# Fitting a helical minibinder to the surface loops of 2ODDC23.2

A tyrosine stands out from a surface loop of the target, with a serine and a proline on one side and a run of mostly charged residues on the other. The target was homoarginine-6-hydroxylase 2-ODD-C23.2 (2ODDC23.2) from Arabidopsis thaliana, and the design was a 114-residue minibinder. Every structure and binding outcome here came from computation rather than experiment.

Target: MVIYHRKVVFTYVRAKRFYHFLNIEMVTDFKSLLPVIDISPLLAKCDDFDMAEDAGVVEVVGKLDRACRDVGFFYVIGHGISDDLINKVKEMTHQFFELPYEEKLKIKITPTAGYRGYQRIGVNFTSGKQDMHEAIDCYREFKQGKHGDIGKVLEGPNQWPGNPQEYKDLMEKYIKLCTDLSRNILRGISLALGGSPYEFEGKMLRDPFWVMRIIGYPGVNQENVIGCGAHTDYGLLTLINQDDDKTALQVKNVDGDWIPAIPIPGSFICNIGDMLTILSNGVYQSTLHKVINNSPKYRVCVAFFYETNFEAEVEPLDIFKEKHPRKETSQVAKRVVYGQHLINKVLTTFANLVENS

Starting binder: DERVKRLIEFAEELLKEAEELIKNGDLEEAIKAAEWLLLEVKYLIFLARMLMEQGDLEAARRLLQAATELINAAQEIVDAALKLNPDSEEAKRLLEEVKKLIDRLEQLLEEIKN

Modelled complex:
């Protein structure tokens, strides 16, 4: 009955092995570098109902599979978001963080602001060590009552800077584009895992929540200042838009070595998160990364986190359990509702922030 | 088989959700439901085409019939949205997608007859 479906799956598996063989040889030559993936062939076909058969899509899918099995980080080029927009996001963020402290505090994070807003330098800790950054926390806005009592904590609008005046409109446009880009990359990742293009757009995933952290790293005259301690991202996919002229992001590869994520102008850095690890039945592993600052220059990073639906109970997708069975019954039978986890993290982080103020 | 049955049941569930959104008059939520209906249509067409290449034409036809019901529901929502706001870029985009999917669906149903 589903023999044809299994035949299509076998075809993708064979193409995947061929690409893997070719990529292993090329990756060996550049083992200390993150993959660069031109996704324009994927984007050209991602709305077509026969996209899975396109030769250009098959090539991109192979590169995504290799990157996600190996380091879990890659550069994205050919993404269709203009250089002007990418640069304006960073330029206006620089302008805001350059304001006097009292002006930045006007949008300070509070419970009544839905835990959205500005955090001053030095109030965040990762693994017991102080993170030397300032930030604006933003979350998807939603109608009052949509996510029940648990979601009530995050109700309300984001607190956008009023200076520069255009900041809100720019960032809302940027968020829309990042959401669309992330969805389209996930169609490629779904194919890479041997599913249909739409496996990450099912009932619990098709109305994704998002988080944005707009981060400023002060310049330093010391070596090895921790801008952000080592961590994995919680969601599905992260898009990173960072300043081009300093390397501070480091990524832990499968050999346990920290490798630098050297900025490539006009690209996004893209990485997978913990929810994607679970959904893929462990085939793709989220990756430890950190920010170590050695530069006297101020550095901006705008991180967009593409998540599950707020109410999602995240577990391995059935198709990926079938295609990539685990040897032991070791799977993460966690019944964590994404929104509950997010709220718990938000409340814990804010409590610690108040304590350290 | 069991997967085809579950897909049809999910399609019926989507239709019920869309009907409730139309009844409640929330146009933006109804448009979002139309997007989800069309997304499911694309998935059903993907699987139906694969079943056709296997020669399982009856299973493919059942999936295409379910897709037809989802397209019709999505078209009703999009038509209603354009009556209320003819300048809606989202509704215009969805209307074009509906047209493309209808054409593809008719093509596949004709291939089954041959």
């Amino acid at each position: 009955m589903v023999i044809y479906h299994r035949k299509v799956v076998f075809t993708y598996v064979r193409a995947k092995r061929f690409y893997h063989f070719l990529n292993i040889e090329m990756v060996t030559d550049f083992k200390s570098l993150l993959p660069v993936i031109d996704i324009s062939p994927l984007l050209a076909k991602c709305d077509d109902f026969d996209m899975a058969e396109d030769a250009g899509v098959v090539e991109v899918v192979g590169k995504l599979d290799r990157a996600c099995r190996d380091v879990g980080f890659f550069y994205v080029i050919g993404h269709g978001i203009s250089d002007d927009l990418i640069n304006k996001v960073k330029e206006m963020t620089h302008q805001f963080f350059e304001l006097p402290y009292e002006e930045k505090l006007k949008i300070k994070i509070t419970p009544t602001a839905g835990y959205r807003g500005y955090q001053r330098i030095g109030v965040n800790f990762t693994s017991g060590k102080q993170d030397m950054h300032e930030a604006i926390d933003c979350y998807r806005e939603f109608k009052q009552g949509k996510h029940g009592d648990i979601g009530k904590v995050l109700e309300g609008p984001n607190q956008w800077p009023g200076n520069p005046q255009e900041y809100k409109d720019l960032m809302e446009k940027y968020i829309k584009l990042c959401t669309d880009l992330s969805r389209n990359i996930l169609r490629g990742i779904s194919l890479a895992l041997g599913g249909s293009p739409y496996e990450f757009e099912g009932k619990m995933l098709r109305d994704p929540f998002w988080v944005m952290r707009i981060i400023g790293y002060p310049g330093v005259n010391q070596e090895n200042v921790i801008g952000c301690g080592a961590h994995t991202d919680y969601g599905l996919l992260t898009l990173i838009n960072q300043d081009d002229d300093k390397t501070a992001l480091q990524v832990k590869n499968v050999d346990g070595d920290w490798i630098p994520a050297i900025p490539i102008p006009g690209s996004f850095i893209c990485n997978i998160g913990d929810m994607l690890t679970i959904l893929s039945n462990g085939v793709y592993q989220s990756t430890l990364h950190k920010v170590i600052n050695n530069s006297p220059k101020y550095r901006v990073c705008v991180a967009f986190f593409y998540e599950t639906n707020f109410e999602a109970e995240v577990e391995p997708l059935d198709i990926f359990k079938e295609k990539h069975p685990r040897k032991e019954t070791s799977q993460v039978a966690k019944r964590v509702v994404y929104g509950q986890h997010l709220i718990n993290k938000v409340l814990t982080t804010f409590a610690n922030l108040v304590e350290n103020s | 088989d069991e997967r085809v049955k579950r897909l049809i049941e999910f399609a019926e569930e989507l239709l019920k959700e869309a009907e409730e959104l139309i009844k409640n008059g929330d146009l933006e939520e109804a448009i979002k439901a139309a997007e989800w209906l069309l997304l499911e249509v694309k998935y059903l067409i993907f699987l139906a085409r694969m079943l056709m290449e296997q020669g399982d034409l009856e299973a493919a036809r059942r999936l295409l019939q379910a897709a037809t019901e989802l397209i019709n529901a999505a078209q009703e929502i999009v038509d209603a949205a354009l009556k209320l706001n003819p300048d809606s870029e989202e509704a215009k985009r969805l209307l074009e997608e509906v047209k493309k999917l209808i054409d593809r669906l008719e093509q596949l149903l004709e291939e089954i007859k041959n």

Binder helix 2 lay along that loop, with L39, K42 and Y43 against target Y198. Helix 1 faced target K203 and R206, and helix 4 reached target F49. A script chose the swaps, always in the binder, and each trial was built on and compared with the current lead, the best design up to then.

## Helix 2 and the tyrosine loop

Trial 1 combined L14->Y, F46->V and Q54->F. L14 had grazed target R206, F46 had rested on target S196 and P197, and Q54 had no lasting partner. The design ranked far worse and was dropped. It could not be placed reliably on the target. Valine may cover the proline less well than an aromatic ring, but that swap was not tested alone.

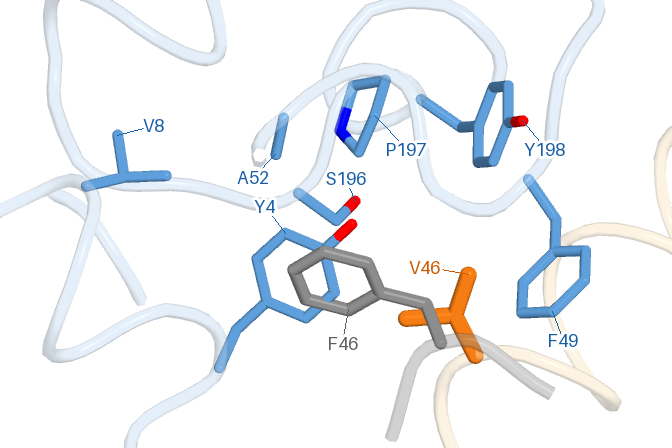
Binder F46->V, with the old side chain gray, the new one orange, and target residues including F49, S196, P197 and Y198 blue. Each close-up shows one of several predicted models, with close polar atoms joined by dashes; some don't hold up in repeat predictions, and the text doesn't count them.

Trial 2 made W36->Y, E53->T and D56->Y. W36 had lain against target R206 and D207, hydrogen-bonding to the R206 backbone. Binder E53 had sat near the like-charged target E53, and D56 had been free. The set was predicted to be harmless but no help, and was not kept. The binder shifted, and Y36 held only the R206 packing. Relieved repulsion and a new salt bridge from binder E40 to target R206 may have offset the losses.

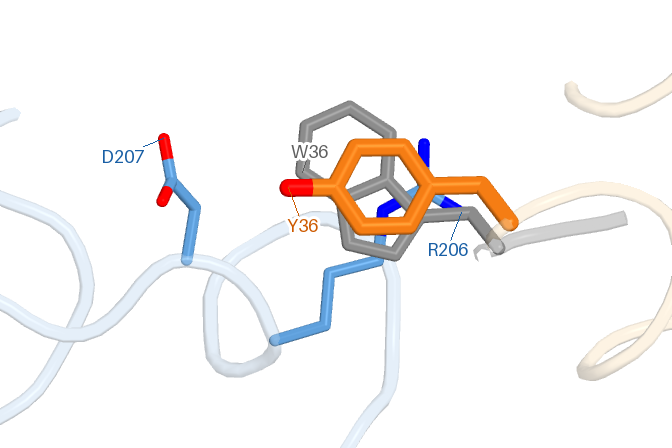
Binder W36->Y beside target R206 and D207.

## Helix 1 and the basic patch

Trial 3 introduced F10->R, L47->A, A66->L, A73->L and A80->L. Only F10 had touched the target, at K203. A slight predicted gain made this the current lead. None of the new side chains held a target contact, and binder Y43 left target S196. The helix 3 leucines might have firmed up the bundle, but the contacts did not explain the gain.

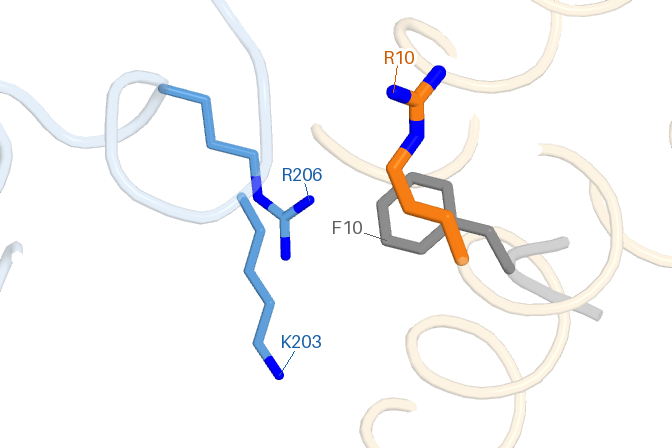
Binder F10->R near target K203 and R206.

Trial 4 paired R10->F with E40->M, replacing residues that had no regular hold on the target. The predicted loss was large, and the current lead stayed. No dependable binding position emerged. Since the starting design had accommodated F10, suspicion fell on removing an acid near the basic patch, though F10 might also have suited the altered bundle poorly.

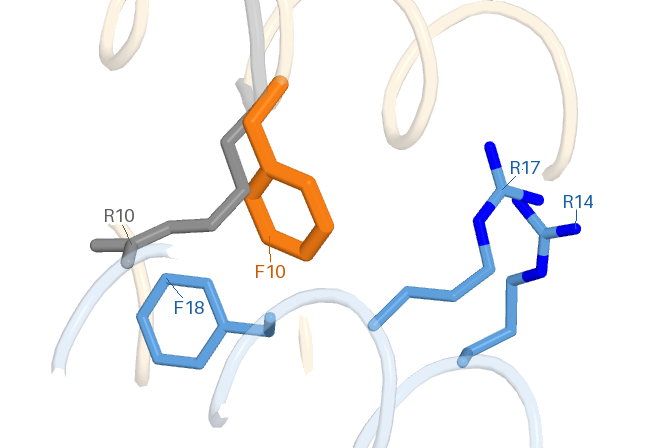
Binder R10->F, with the old binder laid onto the new pose, near target R14, R17 and F18.

Trial 5 brought R10->I, E17->Y and A47->L. E17 had formed salt bridges with target K203 and R206, while the other two had no steady partners. The design ranked slightly better and became the current lead. I10 brushed target R206, and Y17 and L47 stayed unengaged. The benefit may have been indirect: binder E40 paired with target R206, Y43 regained target S196, and R49 hydrogen-bonded to the backbone of target F49.

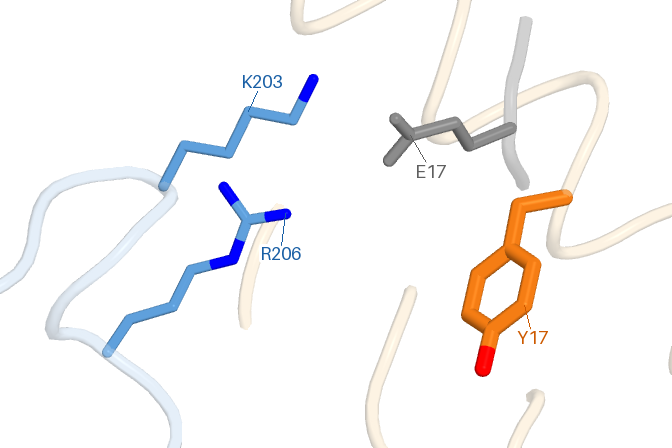
Binder E17->Y near target K203 and R206.

Trial 6 tested I10->Y, E13->L and Y17->E. I10 had skimmed target R206, E13 had paired with target K203, and Y17 had been free. A slight predicted loss left the current lead in place. Y10 lay against both basic residues and hydrogen-bonded to R206, L13 leaned on K203, and E17 bridged to R206. These contacts apparently did not repay losses that included the binder's E13 and E40 salt bridges.

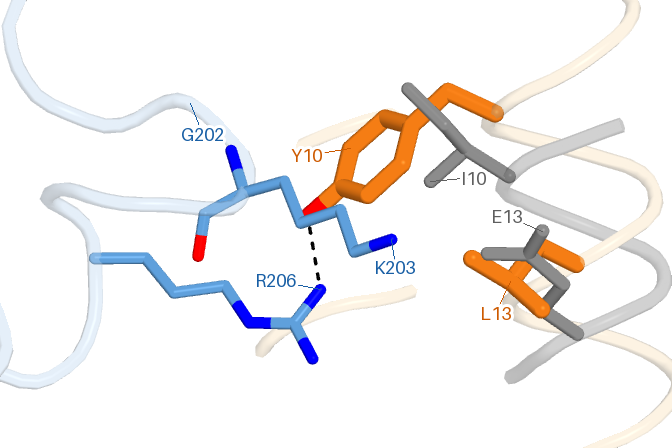
Binder I10->Y and E13->L with target G202, K203 and R206.

Trial 7 applied I10->L, Y17->E and A30->L. Of the old residues, only I10 had reached the target, lightly, at R206. The combination was predicted to be harmful and was discarded. L10 settled on target K203, but the links from binder E40 to target R206 and from binder R49 to target F49 vanished, perhaps reflecting a less favorable seating.

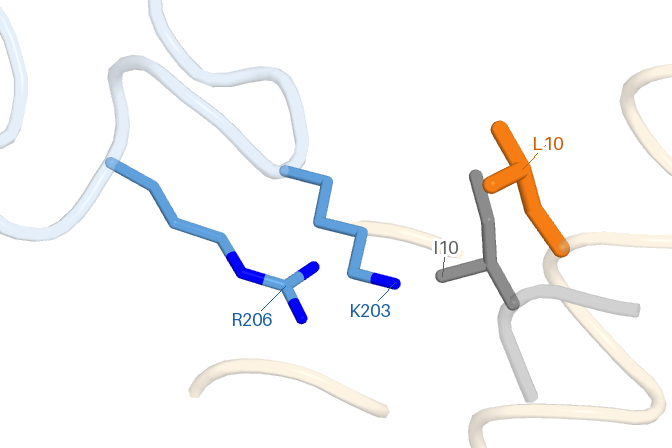
Binder I10->L beside target K203 and R206.

Trial 8 used I10->E, Y17->D and L47->A, where again the only prior contact was I10's glancing one with target R206. It ranked slightly worse and was set aside. Neither new acid found a partner, and binder E40 lost its salt bridge. Simply adding negative charge near a basic patch seemed insufficient.

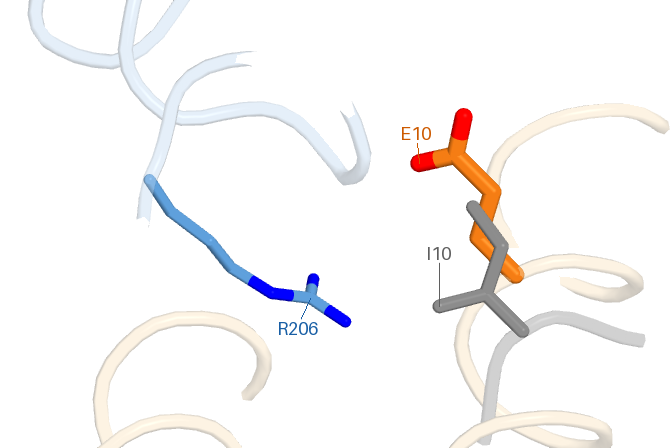
Binder I10->E near target R206.

Trial 9 joined I10->W, at the fringe of target R206, with Y17->E, at a position free of contacts. The result was a predicted loss, so neither was kept. W10 covered target G202 and K203, while binder L14 and E40 parted from target R206. The bulky ring may have displaced its neighbors.

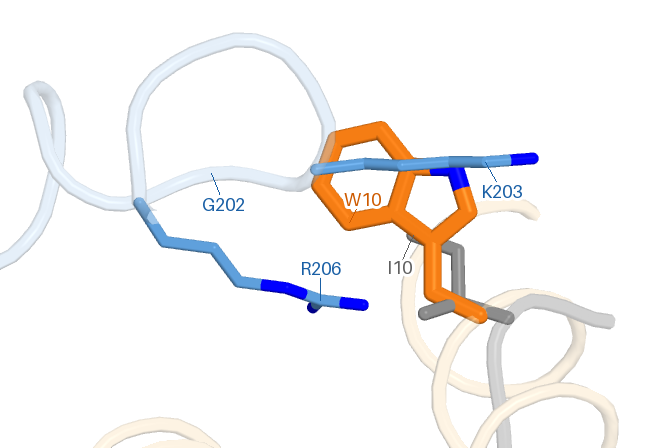
Binder I10->W with target G202, K203 and R206.

## The flanks of helix 2

Trial 10 combined I10->A, Y17->E, A30->L, L47->E and L101->A. I10 had grazed target R206, L101 on helix 4 had rested on target F49, and the rest had no lasting contacts. The predicted gain was large, and all five swaps entered the current lead.

A101 still met target F49, E17 brushed target K203 and R206, E47 sat near the like-charged target E199, and A10 and L30 were free. Binder R6 now lay against target D318 and formed a salt bridge with target E322, while binder E13 added packing on target K203. Smaller side chains at 10 and 101 may have let the bundle settle better, but no swap was isolated. The E40 salt bridge disappeared here too, so its loss alone could not explain the preceding results.

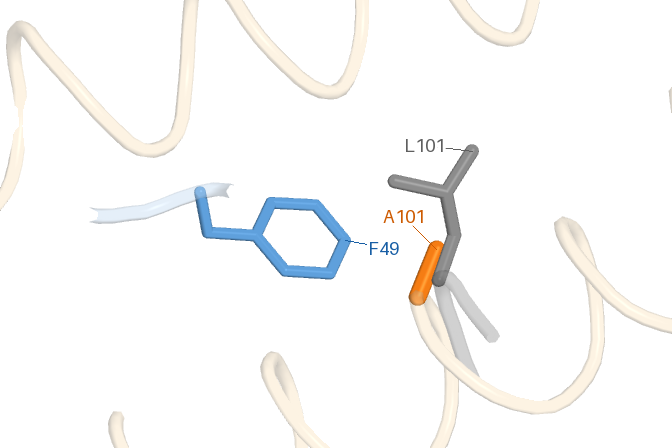
Binder L101->A beside target F49.

Trial 11 made the single swap L14->W, where leucine had just reached target R206. It was predicted to be slightly harmful and was not adopted. W14 pressed on R206, and binder E17 paired with target K203, but binder R6 lost its salt bridges to target D318 and E322. Added bulk seemingly traded away the grip at the start of helix 1.

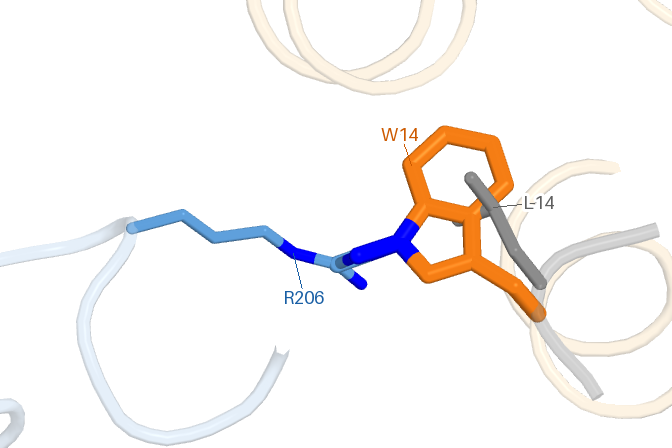
Binder L14->W next to target R206.

Trial 12 tested E47->Y, replacing the acid close to target E199. The ranking was essentially unchanged, and E47 stayed. Y47 rested on target S196 and hydrogen-bonded to E199. The friendlier chemistry brought no clear benefit, suggesting that the repulsion had cost little.

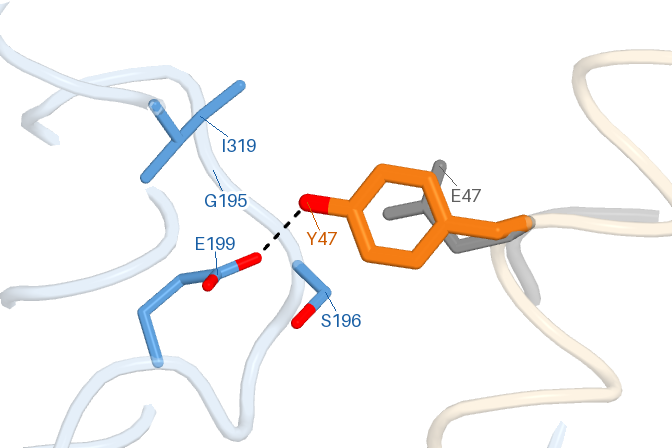
Binder E47->Y among target G195, S196, E199 and I319.

Trial 13 paired A10->R with E35->D, at positions lacking steady target contacts. The design ranked level with the current lead, which was retained. R10 skimmed target G202, and D35 stayed free. A new salt bridge from binder E17 to target K203 may have balanced the loss of binder R6's bridges.

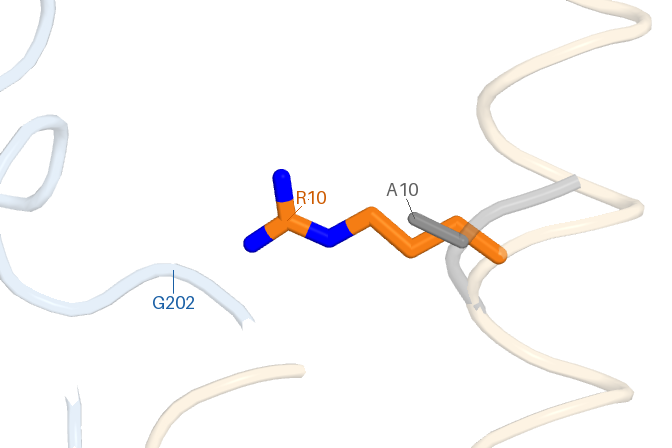
Binder A10->R near target G202.

Trial 14 made I22->L at a helix 1 position clear of the target. It was predicted to be neutral and was not carried forward. L22 also stayed clear, as might be expected of a conservative swap outside the interface, although some contacts elsewhere rearranged.

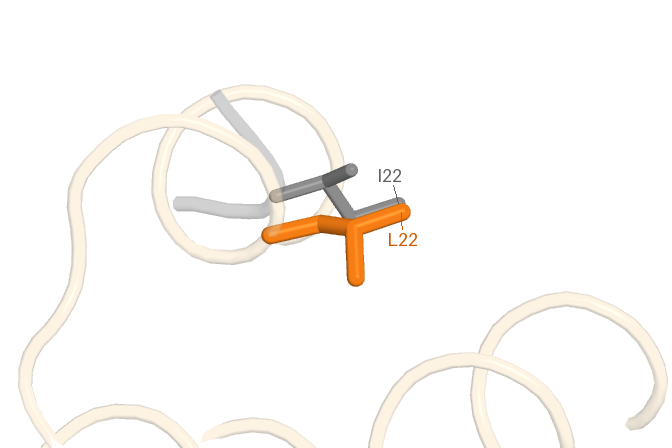
Binder I22->L, with no target residue close enough to be drawn.

## The whole interface

The best design came from trial 10 and ranked far better than the start, with a confidently predicted interface. Its net swaps were F10->A, A30->L, L47->E, A66->L, A73->L, A80->L and L101->A.

Final binder: DERVKRLIEAAEELLKEAEELIKNGDLEELIKAAEWLLLEVKYLIFEARMLMEQGDLEAARRLLQLATELINLAQEIVDLALKLNPDSEEAKRLLEEVKKAIDRLEQLLEEIKN

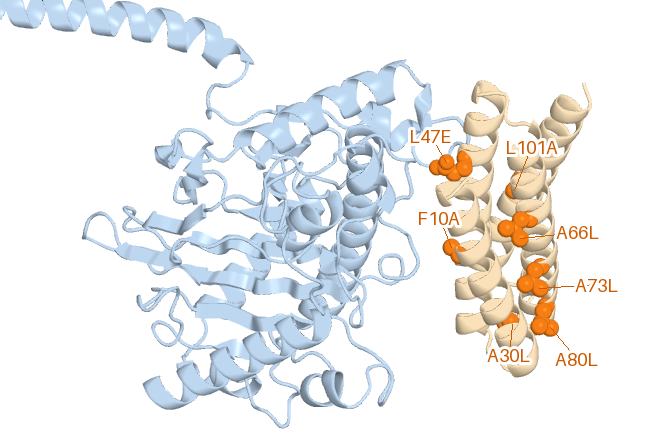
The final complex, with the target pale blue, the binder pale orange, and side chains that differ from the start as orange spheres.

The predictions favored a binder anchored by aromatic and aliphatic side chains on helix 2. L39, Y43 and the long chain of K42 surrounded target Y198, F46 covered target S196 and P197, and W36 lay on target R206 and D207. Binder K42, I45, A101 and R104 enclosed target F49, with alanine sufficient at 101. Most of these positions were never varied, so their importance was inferred from the modelled contacts.

Around that center, the favored design used complementary charges: binder R3 with target E199, R6 with target D318 and E322, E13 with target K203, K32 with target D207, R49 with target D50 and E53, and R104 with target D50.

The predictions argued against tryptophan at binder position 14 and, less certainly, against large hydrophobic residues at 10, shrinking F46 or replacing E40, all tested only alongside other swaps. They favored preserving contacts across the whole site over adding local ones at target K203 and R206.